Interviewer: The binder covers a mostly helical surface of a Eubacteriales ribbon-helix-helix antitoxin, where greasy side chains lie among charged ones. The target sequence is: MVKDAYDMFFKNISMQFHDDSLVNALVEDAEELAKYGEKRVALENFLENVLANEVTISKEAVTLAEKAFSDAPNDYDIEIINELKKTDVT

The starting nanobody, numbered sequentially, is: QVQLQESGGGLVQPGGSLRLSCIASGRNLDDYDMGWFRQVPGKERTFVSGISDDGDFTYYVNSVKGRFTISRDRAKNTVYLQMNSLKPEDTAVYYCAAVGDDPLKFYWGQGTQVTVSS

Predicted starting complex, target first:
């Protein structure tokens, strides 16, 4: 997974949602998984919960997530990105 | 420990311009994403603009795109917000923020008032 894009993604999310208790809890969960070297799983779980909770993230954030997956694309991650692109990000 | 100080706020007419500055001390900004937020009385602080630690990625809330430009001067340890075509709805206290390795830990400035009125 592309490490710099991963780090930029979560900084972008934290700036946009800095006082959002749900999103902050999801970021905490991702940081915990990342401690064990599971950054791809952390990002996957974060994005799945974004979709499940109907949180709208920016087009810039979706682009960063797509870049983060780009070193080893798989069908699962591509589908997550495609679902995010369908949401109203404005 | 990062300490942030904003300046450049003031009173301007609609359509006017201001340039905000945010100077950091205690640590340089090289490893920090930087951002600007704004707050009107009785409401939560809201995101305005951000810039990545290397300066290559800038992002904006839709209401300011095309009017505001974030930039950074790494040599001066300073971040700027150039605000053009100001509208009354841009009236707020503007805060500088920094985010490092922990995306949940924010460092905040004291704020600078921007007032857009006839």
């Amino acid at each position: 997974m592309v490490k710099d894009a991963y780090d930029m993604f979560f900084k972008n999310i934290s700036m946009q949602f800095h006082d959002d208790s749900l999103v902050n809890a999801l970021v905490e969960d991702a940081e915990e998984l990342a401690k064990y070297g599971e950054k791809r799983v952390a990002l996957e779980n974060f994005l799945e919960n974004v979709l499940a909770n109907e949180v709208t993230i920016s087009k810039e954030a979706v682009t960063l997530a797509e870049k983060a997956f780009s070193d080893a694309p798989n069908d699962y991650d591509i589908e997550i990105i495609n679902e995010l692109k369908k949401t109203d990000v404005t | 420990q990062v300490q942030l100080q904003e300046s450049g706020g003031g009173l301007v007419q609609p359509g006017g311009s201001l340039r905000l500055s945010c100077i950091a001390s205690g640590r340089n900004l090289d490893d920090y994403d930087m951002g600007w937020f704004r707050q009107v009385p009785g409401k939560e602080r809201t995101f305005v603009s951000g810039i990545s630690d290397d300066g290559d990625f800038t992002y904006y809330v839709n209401s300011v795109k095309g009017r505001f430009t974030i930039s950074r001067d790494r040599a001066k340890n300073t971040v700027y917000l150039q605000m053009n075509s100001l509208k009354p709805e841009d009236t707020a206290v503007y805060y500088c923020a920094a985010v490092g390795d922990d995306p949940l830990k924010f460092y905040w400035g004291q704020g600078t008032q921007v007032t857009v009125s006839s």

What are we judging?

Designer: Structures and the effects of edits are all computed, not measured. Edited residues are the binder's, and their contact partners are the target's. Each design is compared with the parent sequence, the best so far.

Interviewer: Take p.Pro103Ile and p.Phe106Tyr in CDR3. Pro103 meets target Phe10, Val27 and Glu31; Phe106 meets Ser14, Met15 and His18.

Designer: Predicted affinity falls sharply. Ile103 adds Lys11 and Tyr106 hydrogen-bonds to Ser14 and Met15, but binder Leu104 loses Val27. Burying a hydroxyl may cost more than its bonds repay.

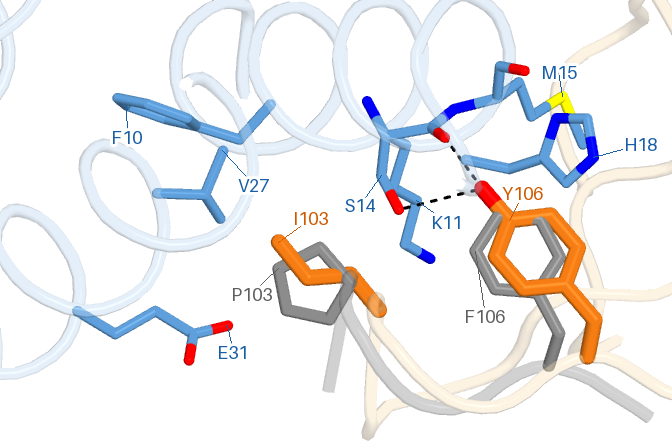
Edits p.Pro103Ile and p.Phe106Tyr near Phe10 and Ser14, with old side chains gray, new ones orange and target residues blue. Each close-up shows one of several predicted models, with close polar atoms joined by dashes; the text counts only contacts that most of the models share.

Interviewer: What about p.Gly50Lys and p.Asp102Gly? Gly50 grazes Met15, and Asp102 sits near like-charged Glu31.

Designer: This is expected to be a much weaker binder, with no reliable placement. Lysine may not fit beside Met15, and glycine may loosen CDR3.

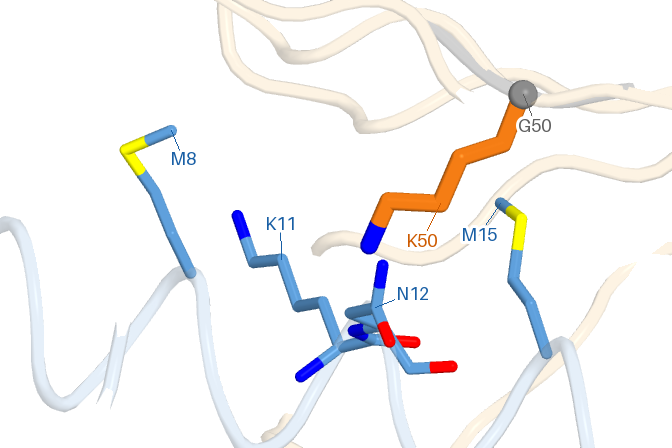
Edit p.Gly50Lys, overlaid on the parent pose, near Met8 and Met15.

Interviewer: And p.Ser52Thr with p.Asp53Thr in CDR2? Ser52 brushes Met8; Asp53 forms a salt bridge with Lys11.

Designer: Predicted affinity is essentially unchanged. Thr52 rests against Met8 and Thr53 hydrogen-bonds to Lys11, so that salt bridge seems replaceable.

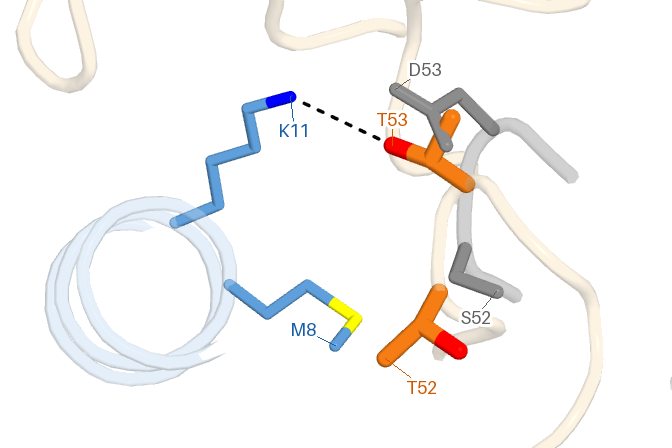
Edits p.Ser52Thr and p.Asp53Thr beside Met8 and Lys11.

Interviewer: Then p.Asp53Arg reverses that charge, while p.Leu104Met alters a contact with Asn24, Val27 and Glu28.

Designer: It is predicted to bind far more weakly, and its position is uncertain. Arginine could repel Lys11, and flexible methionine may fit less snugly than leucine.

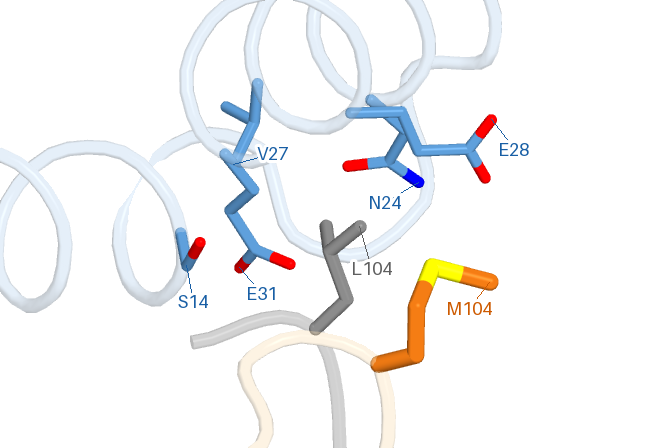
Edit p.Leu104Met, overlaid on the parent pose, near Val27 and Glu28.

Interviewer: Consider p.Phe57Tyr, p.Tyr59Met and p.Val99Leu. Phe57 touches Met8 and Leu64, Tyr59 touches Asn12 and Met15, and Val99 touches Met15.

Designer: Predicted affinity falls. All three keep their partners, while binder Pro103 loses Phe10. The contacts don't reveal which edit is responsible.

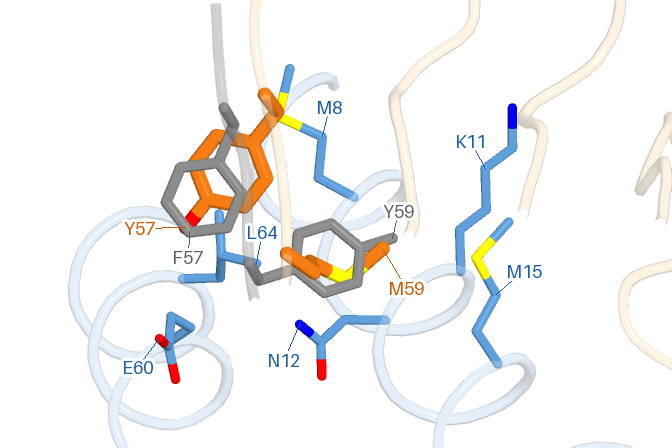
Edits p.Phe57Tyr and p.Tyr59Met near Met8, Met15 and Leu64.

Interviewer: How about p.Gly100Glu, p.Asp102Asn and p.Pro103Lys? Gly100 skims Lys11, Asp102 neighbours Glu31, and Pro103 covers Phe10 and Val27.

Designer: A much weaker binder is expected, with no dependable pose. Lysine's charge probably suits that hydrophobic patch poorly.

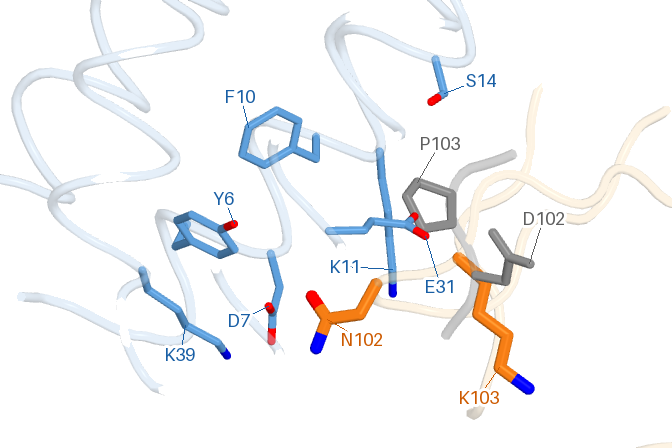
Edits p.Pro103Lys and p.Asp102Asn, overlaid on the parent pose, near Phe10 and Glu31.

Interviewer: Suppose p.Asp53Glu lengthens Lys11's partner, and p.Phe106Leu replaces the ring against Met15 and His18.

Designer: Predicted affinity drops steeply, leaving the arrangement unresolved. Glutamate keeps the charge, so I suspect the lost ring, though neither edit is isolated.

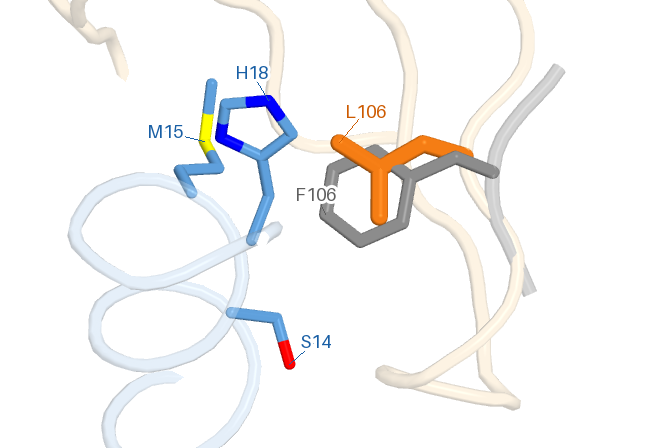
Edit p.Phe106Leu beside Ser14, Met15 and His18.

Interviewer: What if p.Gly100Glu, at the edge of Lys11, joins p.Pro103Ile, over Phe10?

Designer: The design is predicted to bind much more weakly and finds no convincing pose. Both designs with Glu100 fare badly, perhaps because the loop needs glycine's flexibility, but both also change position 103.

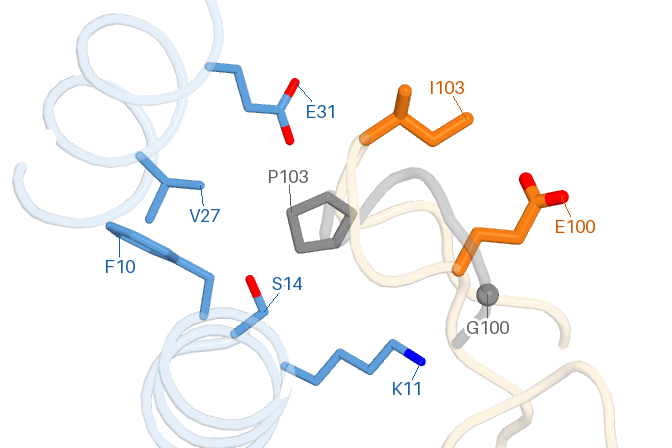
Edits p.Pro103Ile and p.Gly100Glu, overlaid on the parent pose, near Phe10 and Lys11.

Interviewer: Take p.Gly35Leu and p.Leu104Ile. Gly35 in CDR1 hardly reaches Met15; Leu104 lies against Val27.

Designer: Again predicted affinity falls a long way, without a trustworthy pose. Leucine may crowd Met15, and isoleucine branches closer to the backbone, which could spoil the fit at 104.

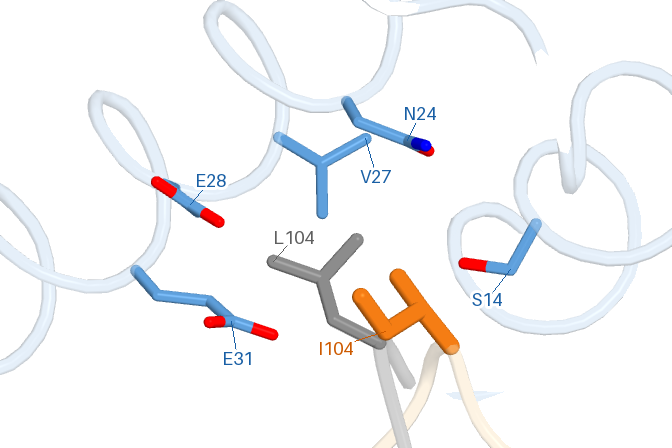
Edit p.Leu104Ile near Asn24, Val27 and Glu28.

Interviewer: And p.Asp53Tyr with p.Tyr59His? Asp53 pairs with Lys11, and Tyr59 lies on Asn12 and Met15.

Designer: Predicted affinity rises, making this the parent sequence. Tyr53 hydrogen-bonds to Asp4, while His59 bonds to Asn12 and touches Glu60. Binder Val99 and Pro103 gain contact with Lys11. Tyrosine's longer reach may help, though the pair shares the credit.

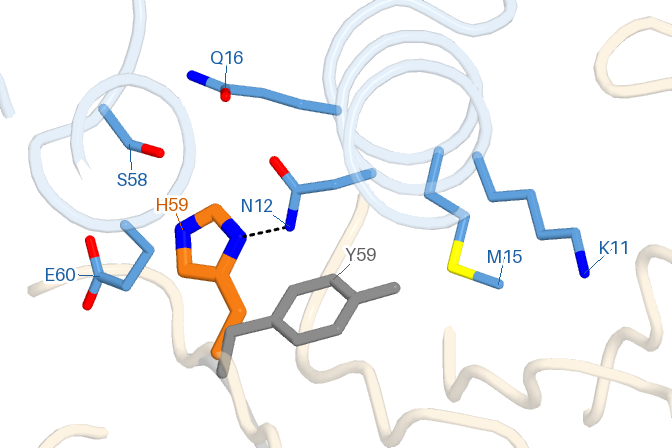
Edit p.Tyr59His near Asn12, Met15 and Glu60.

Interviewer: What of p.Thr58Val, p.Asp102Asn and p.Leu104Phe? Thr58 grazes Glu60, Asp102 is near Glu31, and Leu104 meets Val27.

Designer: This is expected to be a far weaker binder, with its placement in doubt. Phenylalanine may be too bulky, and removing the repulsion at 102 doesn't rescue it.

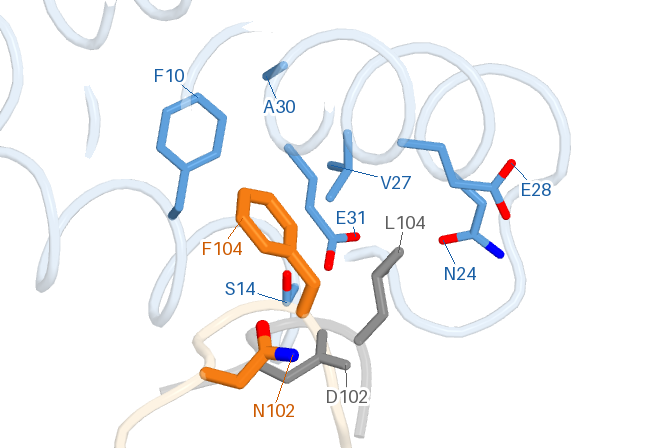
Edits p.Leu104Phe and p.Asp102Asn near Val27 and Glu31.

Interviewer: Consider p.Asp31Tyr, p.His59Tyr and p.Pro103Leu. Asp31 brushes Lys11, His59 bonds to Asn12, and Pro103 touches Phe10, Lys11 and Glu31.

Designer: It is predicted to bind more tightly, and all three carry forward. Tyr31 makes a backbone hydrogen bond with Lys11, and Tyr59 regains Met15, though binder Asp33 loses its Lys11 salt bridge. Leu103 adds Val27 and a backbone bond to Glu31, plausibly because leucine has the amide hydrogen that proline lacks.

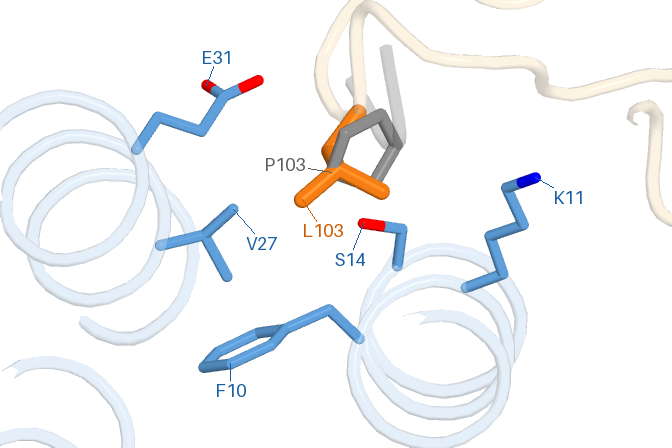
Edit p.Pro103Leu among Phe10, Val27 and Glu31.

Interviewer: Suppose p.Phe57Tyr and p.Phe106Tyr each add a hydroxyl. Phe57 contacts Met8, Glu60 and Leu64; Phe106 contacts Ser14, Met15 and His18.

Designer: Predicted affinity falls greatly, although Tyr57 hydrogen-bonds to Lys67 and Tyr106 to Ser14 and Met15. Each edit now appears in two weaker predictions, suggesting that these sites prefer rings without hydroxyls.

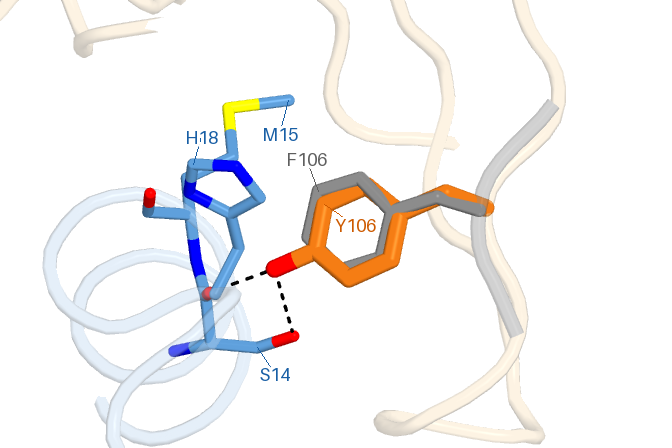
Edit p.Phe106Tyr beside Ser14, Met15 and His18.

Interviewer: How about p.Gly35Tyr and p.Asp101Arg? Gly35 skims Met15, and Asp101 lightly touches Lys11 and Glu31.

Designer: Much weaker binding is predicted, with no settled pose. Position 35 may lack room, as with leucine, and arginine could repel Lys11.

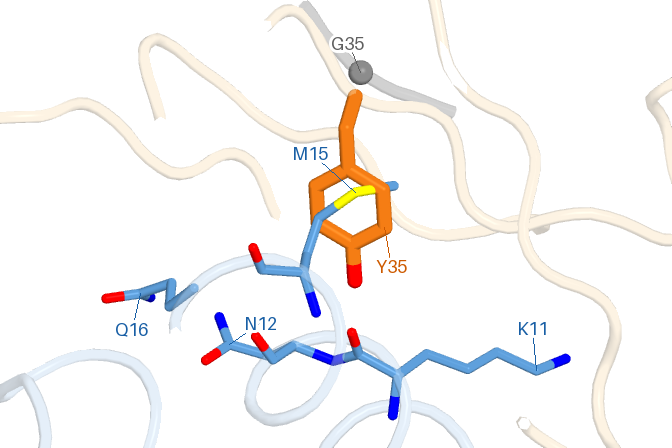
Edit p.Gly35Tyr, overlaid on the parent pose, near Lys11 and Met15.

Interviewer: Then p.Tyr53Asp, p.Leu103Pro and p.Leu104Phe? Tyr53 spans Asp4, Asp7, Met8 and Lys11, while both leucines meet Val27.

Designer: Predicted affinity plunges, and the binder cannot be placed reliably. The two reversions probably surrender useful contacts, and Phe104 may again be too large.

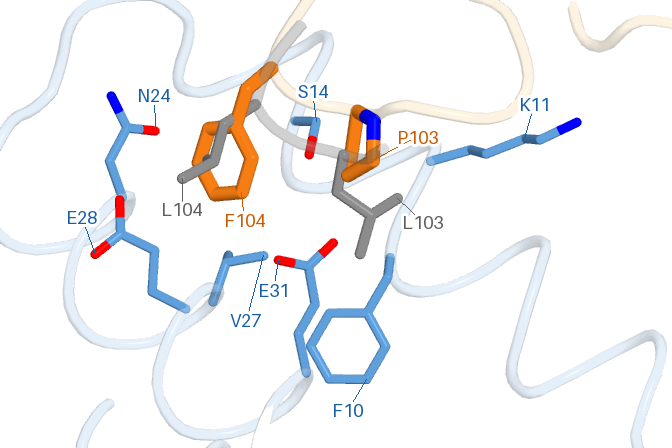
Edits p.Leu104Phe and p.Leu103Pro near Phe10, Val27 and Glu28.

Interviewer: What happens with p.Leu103Arg and p.Leu104Glu, where the leucines cover Phe10, Val27 and Glu28?

Designer: Expect a much weaker binder; no credible pose emerges. Charges are probably costly on this greasy patch, and Glu104 could repel Glu28.

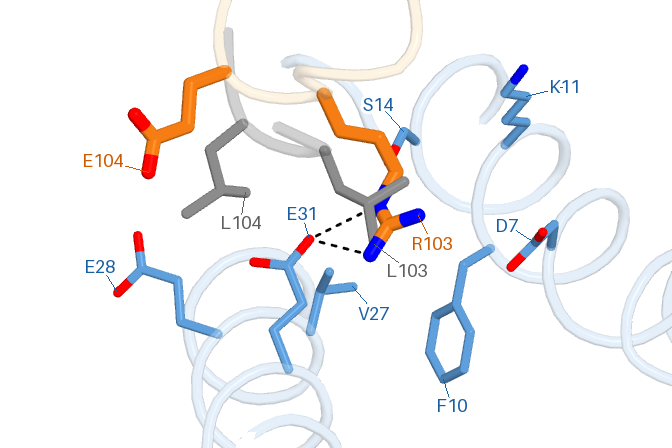
Edits p.Leu103Arg and p.Leu104Glu near Phe10, Val27 and Glu28.

Interviewer: And p.Leu103Pro with p.Leu104Ile? Leu103's backbone bonds to Ser14 and Glu31, and Leu104 reaches Asn24, Val27 and Glu28.

Designer: This is predicted to bind far more weakly. Pro103 loses Lys11 and the Glu31 bond, Ile104 loses Asn24, and binder Tyr53 loses Asp7 and Lys11. Shape seems to matter as well as hydrophobicity.

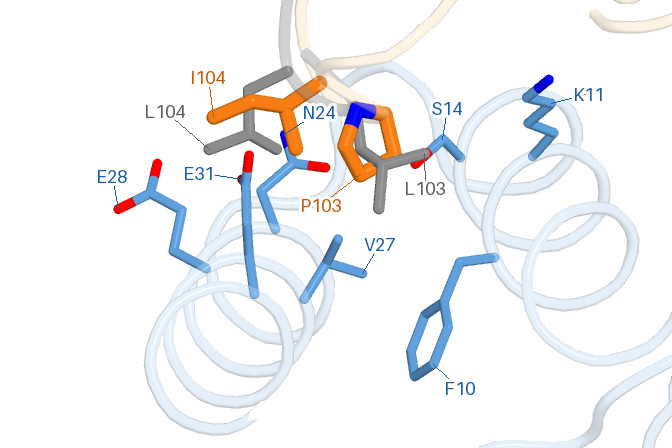
Edits p.Leu103Pro and p.Leu104Ile near Lys11, Asn24 and Glu31.

Interviewer: Take p.Tyr31Arg and p.Phe57Trp. Tyr31 has its backbone bond with Lys11; Phe57 touches Met8, Glu60 and Leu64.

Designer: A stronger binder is expected, and both edits stay. Arg31 keeps that bond and forms salt bridges with Asp4 and Asp7, despite nearby Lys3 and Lys11. Trp57 covers Met8, Thr63 and Leu64, while binder Lys65 loses its Glu60 salt bridge. Charge pairing, the broader ring or both may explain the gain.

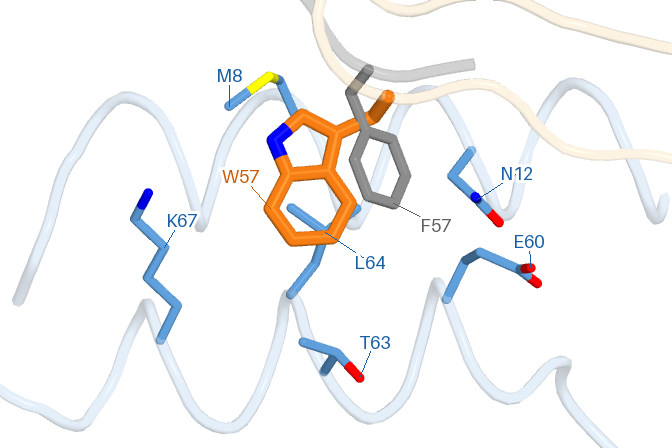
Edit p.Phe57Trp near Met8, Thr63 and Leu64.

Interviewer: Which design is best overall?

Designer: That one, which carries p.Asp31Arg, p.Asp53Tyr, p.Phe57Trp and p.Pro103Leu and is predicted to bind far more tightly than the start: QVQLQESGGGLVQPGGSLRLSCIASGRNLDRYDMGWFRQVPGKERTFVSGISYDGDWTYYVNSVKGRFTISRDRAKNTVYLQMNSLKPEDTAVYYCAAVGDDLLKFYWGQGTQVTVSS

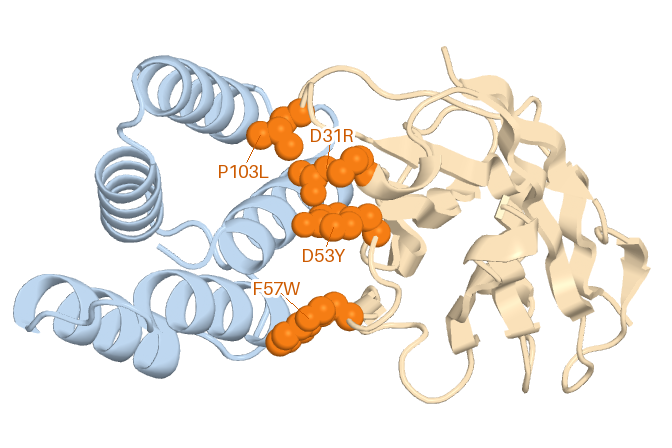
The final complex, with the target pale blue, the binder pale orange and changed side chains as orange spheres.

Interviewer: So what does this target want?

Designer: The predictions favor leucines at binder positions 103 and 104 over the target's Phe10 and Val27 patch, and Phe106 against Met15 and His18, alongside framework Phe37, Phe47 and Trp108. They favor Arg31 and Tyr53 toward the target's Asp4 and Asp7, Trp57 over Met8 and Leu64, and Tyr59 over Asn12 and Met15. They disfavor replacing binder Gly35, Gly50 or Gly100 with larger residues, charges at 103 or 104, and tyrosine at 57 or 106. Since the edits come in groups, each individual preference remains an inference.